The target is YgiN, a small quinol monooxygenase from Alphaproteobacteria.

Target sequence: MPLTVIATLRARKGLEQSLFDALKALLPPTRAEAGCVIYDMHRSIEEPGTFKFFEIWESRTHWDAHMQTAHLTAFAARQAELAESWELFVGEKVEAP

The binder is a helical miniprotein of 89 residues.

Starting sequence: GKEETAEDYAEEAQEIVRNIRKLSKEEQVEMVQLAYTLLTKMVENGASEEEAEKIGKDLYNELEDDQIKMKAVLGYGNFKAAVEELKKQ

The site on the target combines a helical stretch, running from Arg60 to Gln79, with strand residues Trp86, Leu88 and Val90. It offers greasy side chains such as Met67 and Trp86 alongside the charged Arg60 and Asp64, and the binder meets it with its third and fourth helices. All structures and binding changes described here come from computation, with no measurement to confirm them. Each step mutates the current lead, initially the starting design, and is compared with it.

The first step pairs Gln67Arg with Lys69Met, and predicted binding is sharply reduced. Both sit in the binder's fourth helix, where Gln67 hydrogen bonds to the backbone of target Leu88 and Lys69 forms a salt bridge with target Asp64. Lys69 also lies near the target's like-charged Arg60, so removing its charge could relieve some repulsion, but methionine cannot keep the salt bridge. The variant has no reliable bound position, and either mutation could be responsible.

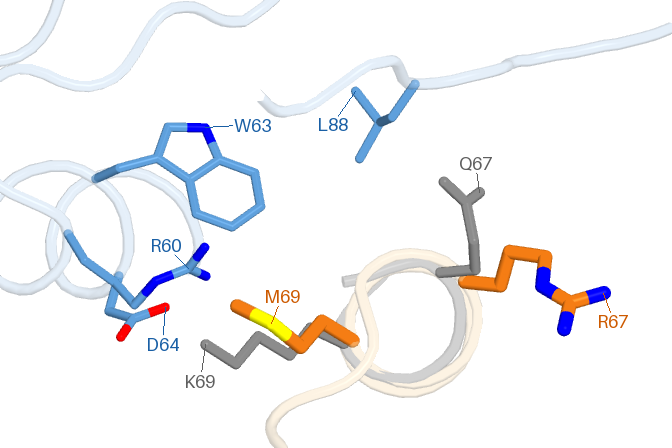
Lys69Met and Gln67Arg overlaid on the earlier pose, with old side chains in gray, new ones in orange, and target Arg60, Trp63, Asp64 and Leu88 in blue. Each close-up shows one of several predicted models, with close polar atoms joined by dashes; some don't hold up in repeat predictions, and the text doesn't count them.

Next comes Lys54Gln, which leaves predicted binding unchanged. Neither side chain makes a lasting contact with the target from this spot in the third helix, so the charge appears to matter little. The starting design stays in place.

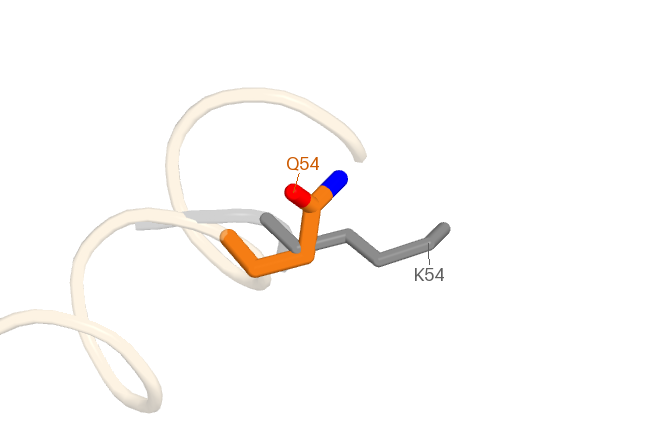
Lys54Gln, with no target residue near enough to draw.

With Met70Ser and Gly77Tyr together, predicted binding is greatly reduced. Binder Met70 rests against target Met67, Trp86 and Leu88, a hydrophobic patch that a short, polar serine is poorly equipped to cover. Binder Gly77 just grazes target Thr73, Ala76 and Ala77, where a tyrosine may not have room. Lost packing and added crowding are both plausible, but no dependable complex emerges to distinguish them.

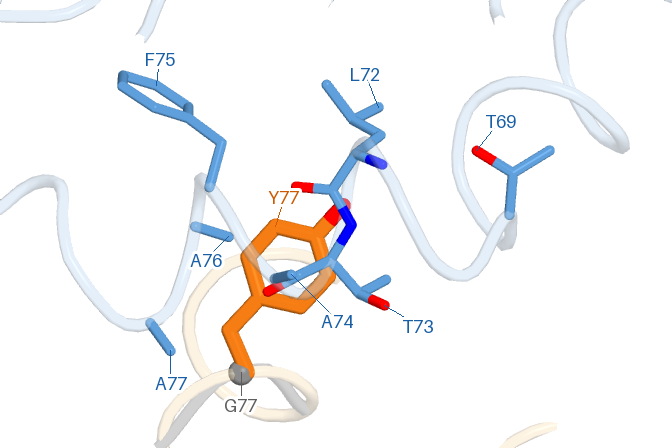
Gly77Tyr overlaid on the earlier pose, beside target Thr69 and Leu72 through Ala77.

Step four combines Lys69Glu and Leu74Lys. Predicted binding is heavily reduced, and the binder can no longer be placed with confidence. Reversing the charge at binder position 69 would set a carboxylate near the target's own Asp64. Meanwhile, binder Leu74, which lies against target Gln79 and Trp86, gives way to a charged side chain that is costly to bury. Either could account for the loss.

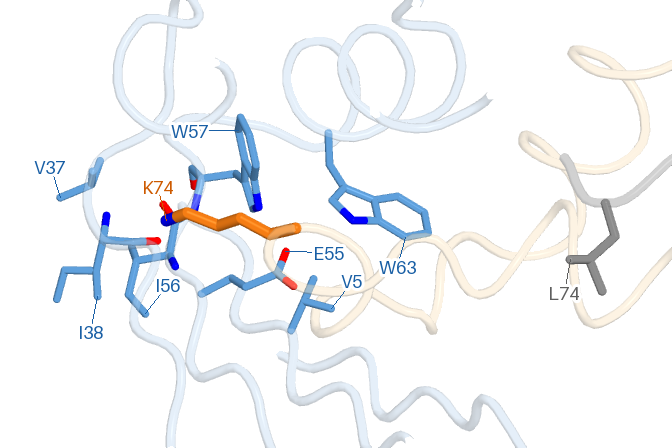
Leu74Lys overlaid on the earlier pose, with target Val5, Val37, Ile38, Glu55, Ile56, Trp57 and Trp63 drawn.

Met70Tyr, on its own, reduces predicted binding. The new ring keeps the methionine's contacts with target Trp86 and Leu88 and adds a hydrogen bond to the Trp86 backbone, but it no longer reaches target Met67. In this pose, the new bond may be poor compensation for the lost packing.

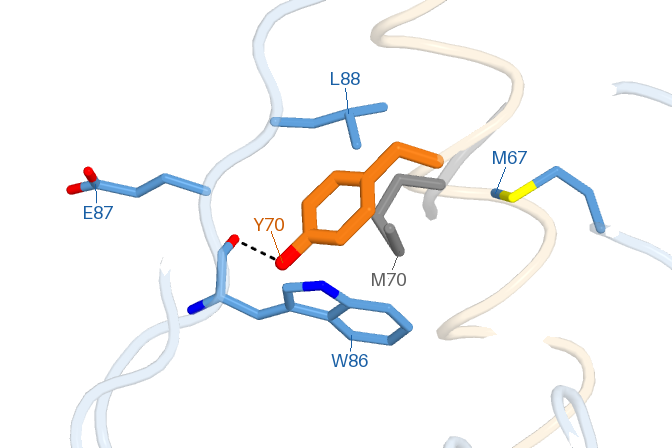
Met70Tyr beside target Met67, Trp86, Glu87 and Leu88.

For Lys57Ile with Tyr76Phe, predicted binding is about the same. Binder position 57 goes from brushing target Gln68 to packing against it. Position 76 moves the other way: the tyrosine sits against target Thr73, while the phenylalanine only skims Thr73 and Gln68. The two effects may cancel, or both may be small. Neither mutation is kept.

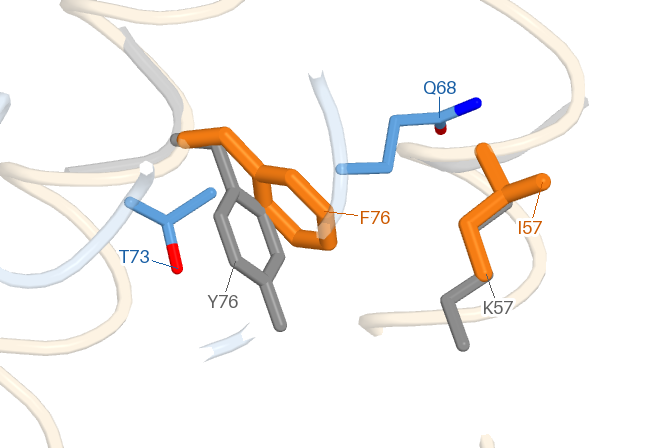
Tyr76Phe and Lys57Ile with target Gln68 and Thr73.

Step seven pairs Met70Tyr with Asn78Ser, and predicted binding is improved. This time binder Tyr70 packs against target Met67, Gln79 and Trp86 and hydrogen bonds to Gln79, putting both its ring and its hydroxyl to use. Neighboring binder Lys71 also comes to lie against Trp86.

The only difference from step five is Asn78Ser, so the serine matters when tyrosine is present. Its contacts do not say why, since both asparagine and serine only graze target Ala77. Perhaps the smaller residue lets the helix settle in a way that suits the ring. Both mutations are carried forward in the current lead.

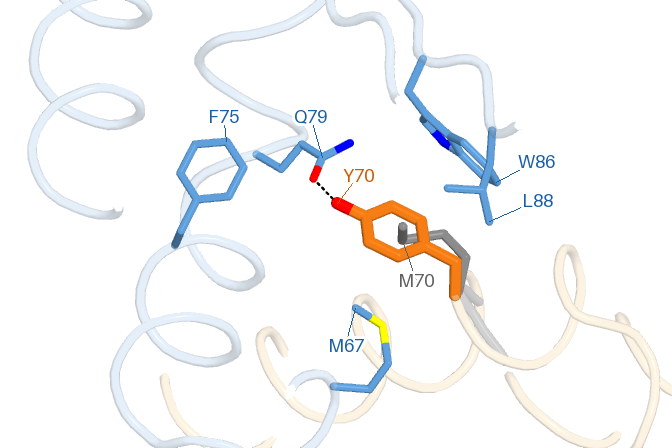
Met70Tyr among target Met67, Phe75, Gln79, Trp86 and Leu88.

Lys57Gln and Tyr60Leu follow, and predicted binding is much reduced, with no trustworthy pose. Binder Lys57 makes only glancing contact with target Gln68. Binder Tyr60 does far more, hydrogen bonding to target Asp64 and lying across Asp64, Met67 and Gln68. Leucine has neither the hydroxyl nor the broad, flat face, which makes it the likelier cause, although the pair is not separated.

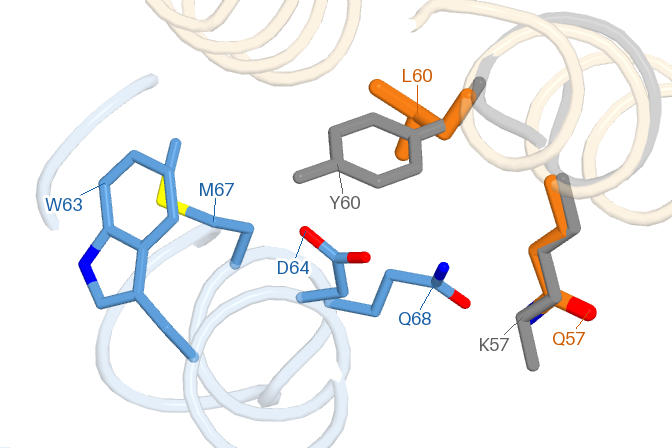
Tyr60Leu and Lys57Gln with target Trp63, Asp64, Met67 and Gln68.

Combining Leu63Ile with Leu74Phe leaves predicted binding reduced. Binder position 63 is in a loop and has no steady target contact either way. Phe74 touches the same target residues as the leucine in the current lead: Ala76, Gln79 and Trp86. The visible change is at binder Tyr70, which loses its packing and hydrogen bond with Gln79 and picks up target Leu88. One reading is that the bulkier neighbor, a helical turn away, nudges the tyrosine out of position.

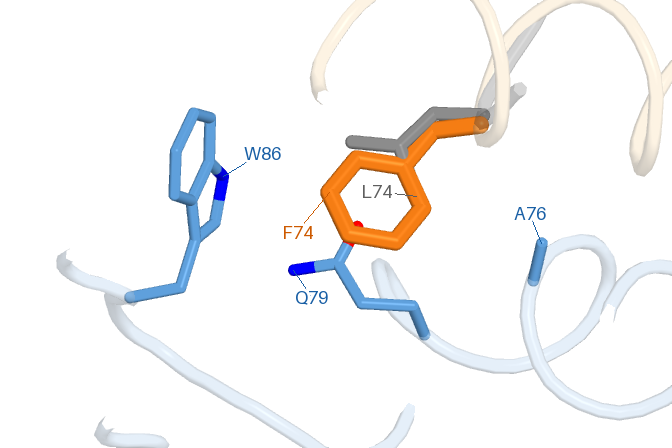
Leu74Phe with target Ala76, Gln79 and Trp86.

The single mutation Lys80Phe reduces predicted binding by a wide margin. Neither the lysine nor the phenylalanine holds a steady contact with the target from this part of the fourth helix, so the contacts leave the result unexplained. An indirect effect on the binder's shape or charge is possible.

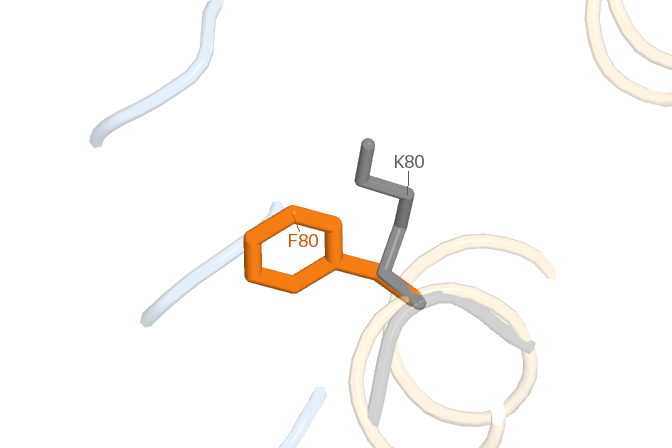
Lys80Phe, with no target residue close enough to show.

Step eleven brings Lys57Gln and Gly77Tyr together. Again predicted binding is greatly reduced and the bound position is uncertain. Binder Lys57 only brushes target Gln68, while Gly77 lies just off target Thr73, Ala76 and Ala77. Both variants containing Tyr77 have now fared badly, consistent with a lack of space against the target helix. The same is true of both containing Gln57, however, so crowding remains an inference.

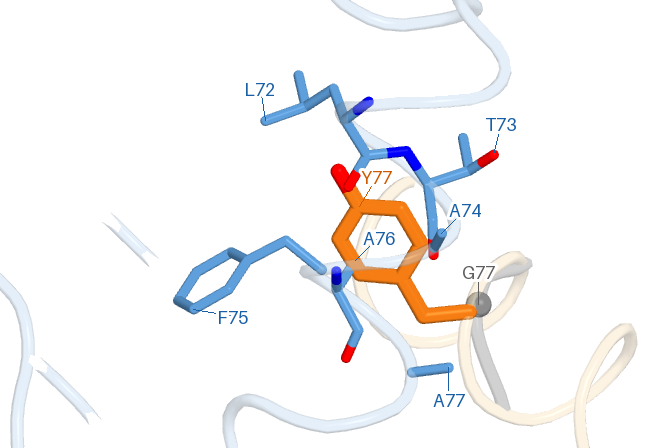
Gly77Tyr overlaid on the earlier pose, next to target Leu72 through Ala77.

When Gln67Lys is joined by Ala81Asn, predicted binding is unchanged. Binder position 67 gives up its hydrogen bond to the backbone of target Leu88, and the lysine only skims Trp86 and Leu88. At position 81, where alanine hardly reaches target Ala77, asparagine packs against it and hydrogen bonds to its backbone. One polar anchor may be standing in for the other. The current lead is retained.

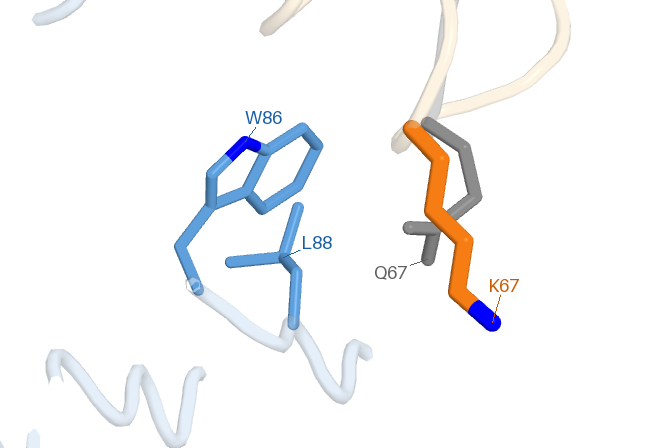
Gln67Lys near target Trp86 and Leu88.

Lys69Thr with Tyr70Phe gives strongly reduced predicted binding and no credible pose. Binder Thr69 cannot form the salt bridge to target Asp64, and Phe70 lacks the hydroxyl that bonds to target Gln79. Every variant that replaces Lys69 has lost heavily, which suggests the salt bridge outweighs any repulsion from target Arg60, though each also carries a second mutation.

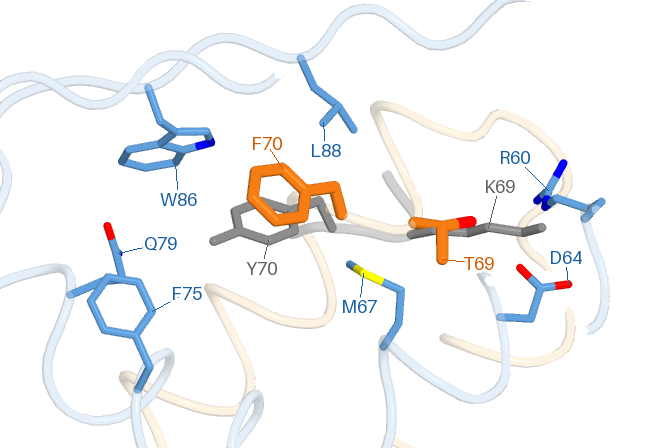
Tyr70Phe and Lys69Thr with target Arg60, Asp64, Met67, Phe75, Gln79, Trp86 and Leu88.

Met31Gln makes no appreciable difference to predicted binding. This position is in the binder's second helix and has no lasting contact with the target as either residue, which probably explains why a polar replacement is tolerated. It is not carried forward.

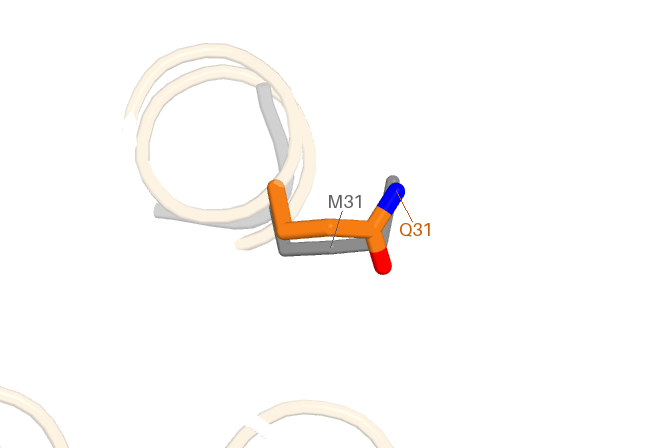
Met31Gln, with no target residue within drawing range.

With Tyr76Met, predicted binding is improved. Local contact actually lessens: the tyrosine packs against target Thr73, whereas the methionine only brushes it. Elsewhere, binder Asn61 recovers a hydrogen bond to target Gln68 that the starting design also had. A slimmer, more flexible side chain may let the helices seat more comfortably, which would fit the lack of gain when equally rigid phenylalanine was tried in step six. This variant becomes the current lead.

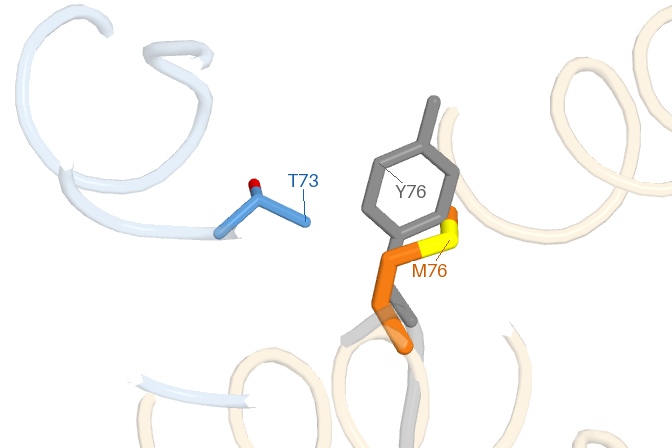
Tyr76Met beside target Thr73.

Step sixteen pairs Gln67Leu with Ala81Ile, and predicted binding is sharply reduced. Binder Leu67 packs against target Trp86 and Leu88, Ile81 packs against target Ala77, and binder Lys80 gains a hydrogen bond to target Thr73. Yet the hydrogen bond to the Leu88 backbone is gone and, unlike the asparagine in step twelve, isoleucine cannot supply one at Ala77. Extra hydrophobic contact seems a poor substitute for a polar anchor here, though neither mutation can be blamed alone.

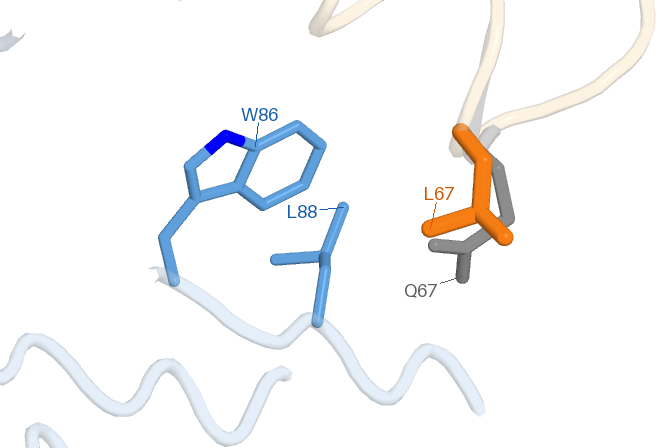
Gln67Leu with target Trp86 and Leu88.

The best design overall is the one from step fifteen, carrying Met70Tyr, Tyr76Met and Asn78Ser. Its predicted binding is greatly improved over the start, and its interface is modelled with confidence.

Final sequence: GKEETAEDYAEEAQEIVRNIRKLSKEEQVEMVQLAYTLLTKMVENGASEEEAEKIGKDLYNELEDDQIKYKAVLGMGSFKAAVEELKKQ

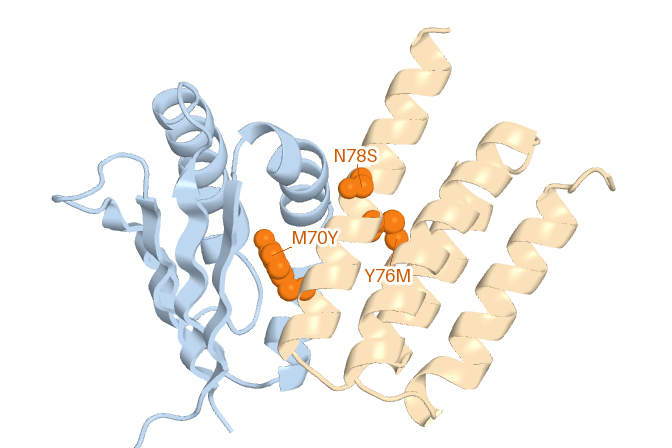
The final complex, with the target in pale blue, the binder in pale orange, and side chains that differ from the start as orange spheres.

Against this target, the predictions favor a hydrophobic center held in register by polar contacts. Binder Tyr70, Val73 and Leu74 cover the patch around target Met67 and Trp86, helped by Lys71. Tyrosine at 70 also bonds to target Gln79, but is favored only in company with Ser78. Around that center, binder Tyr60 and Lys69 engage target Asp64, Asn61 bonds to Gln68, and Asp66 forms a salt bridge with Arg60 while resting on Trp63 and Val90. Binder Gln67 anchors to the target's Leu88 backbone.

Facing the target helix around Thr73 and Ala77, the predictions favor modest side chains on the binder: flexible methionine at 76, glycine at 77 and serine at 78. They disfavor phenylalanine at 80, where the final design's lysine lies against target Thr73. With the caution that these come from paired mutations, they also argue against removing the charge at 69 or the tyrosine at 60, placing a charge or a ring at 74, adding bulk at 77, and making both 67 and 81 large and greasy.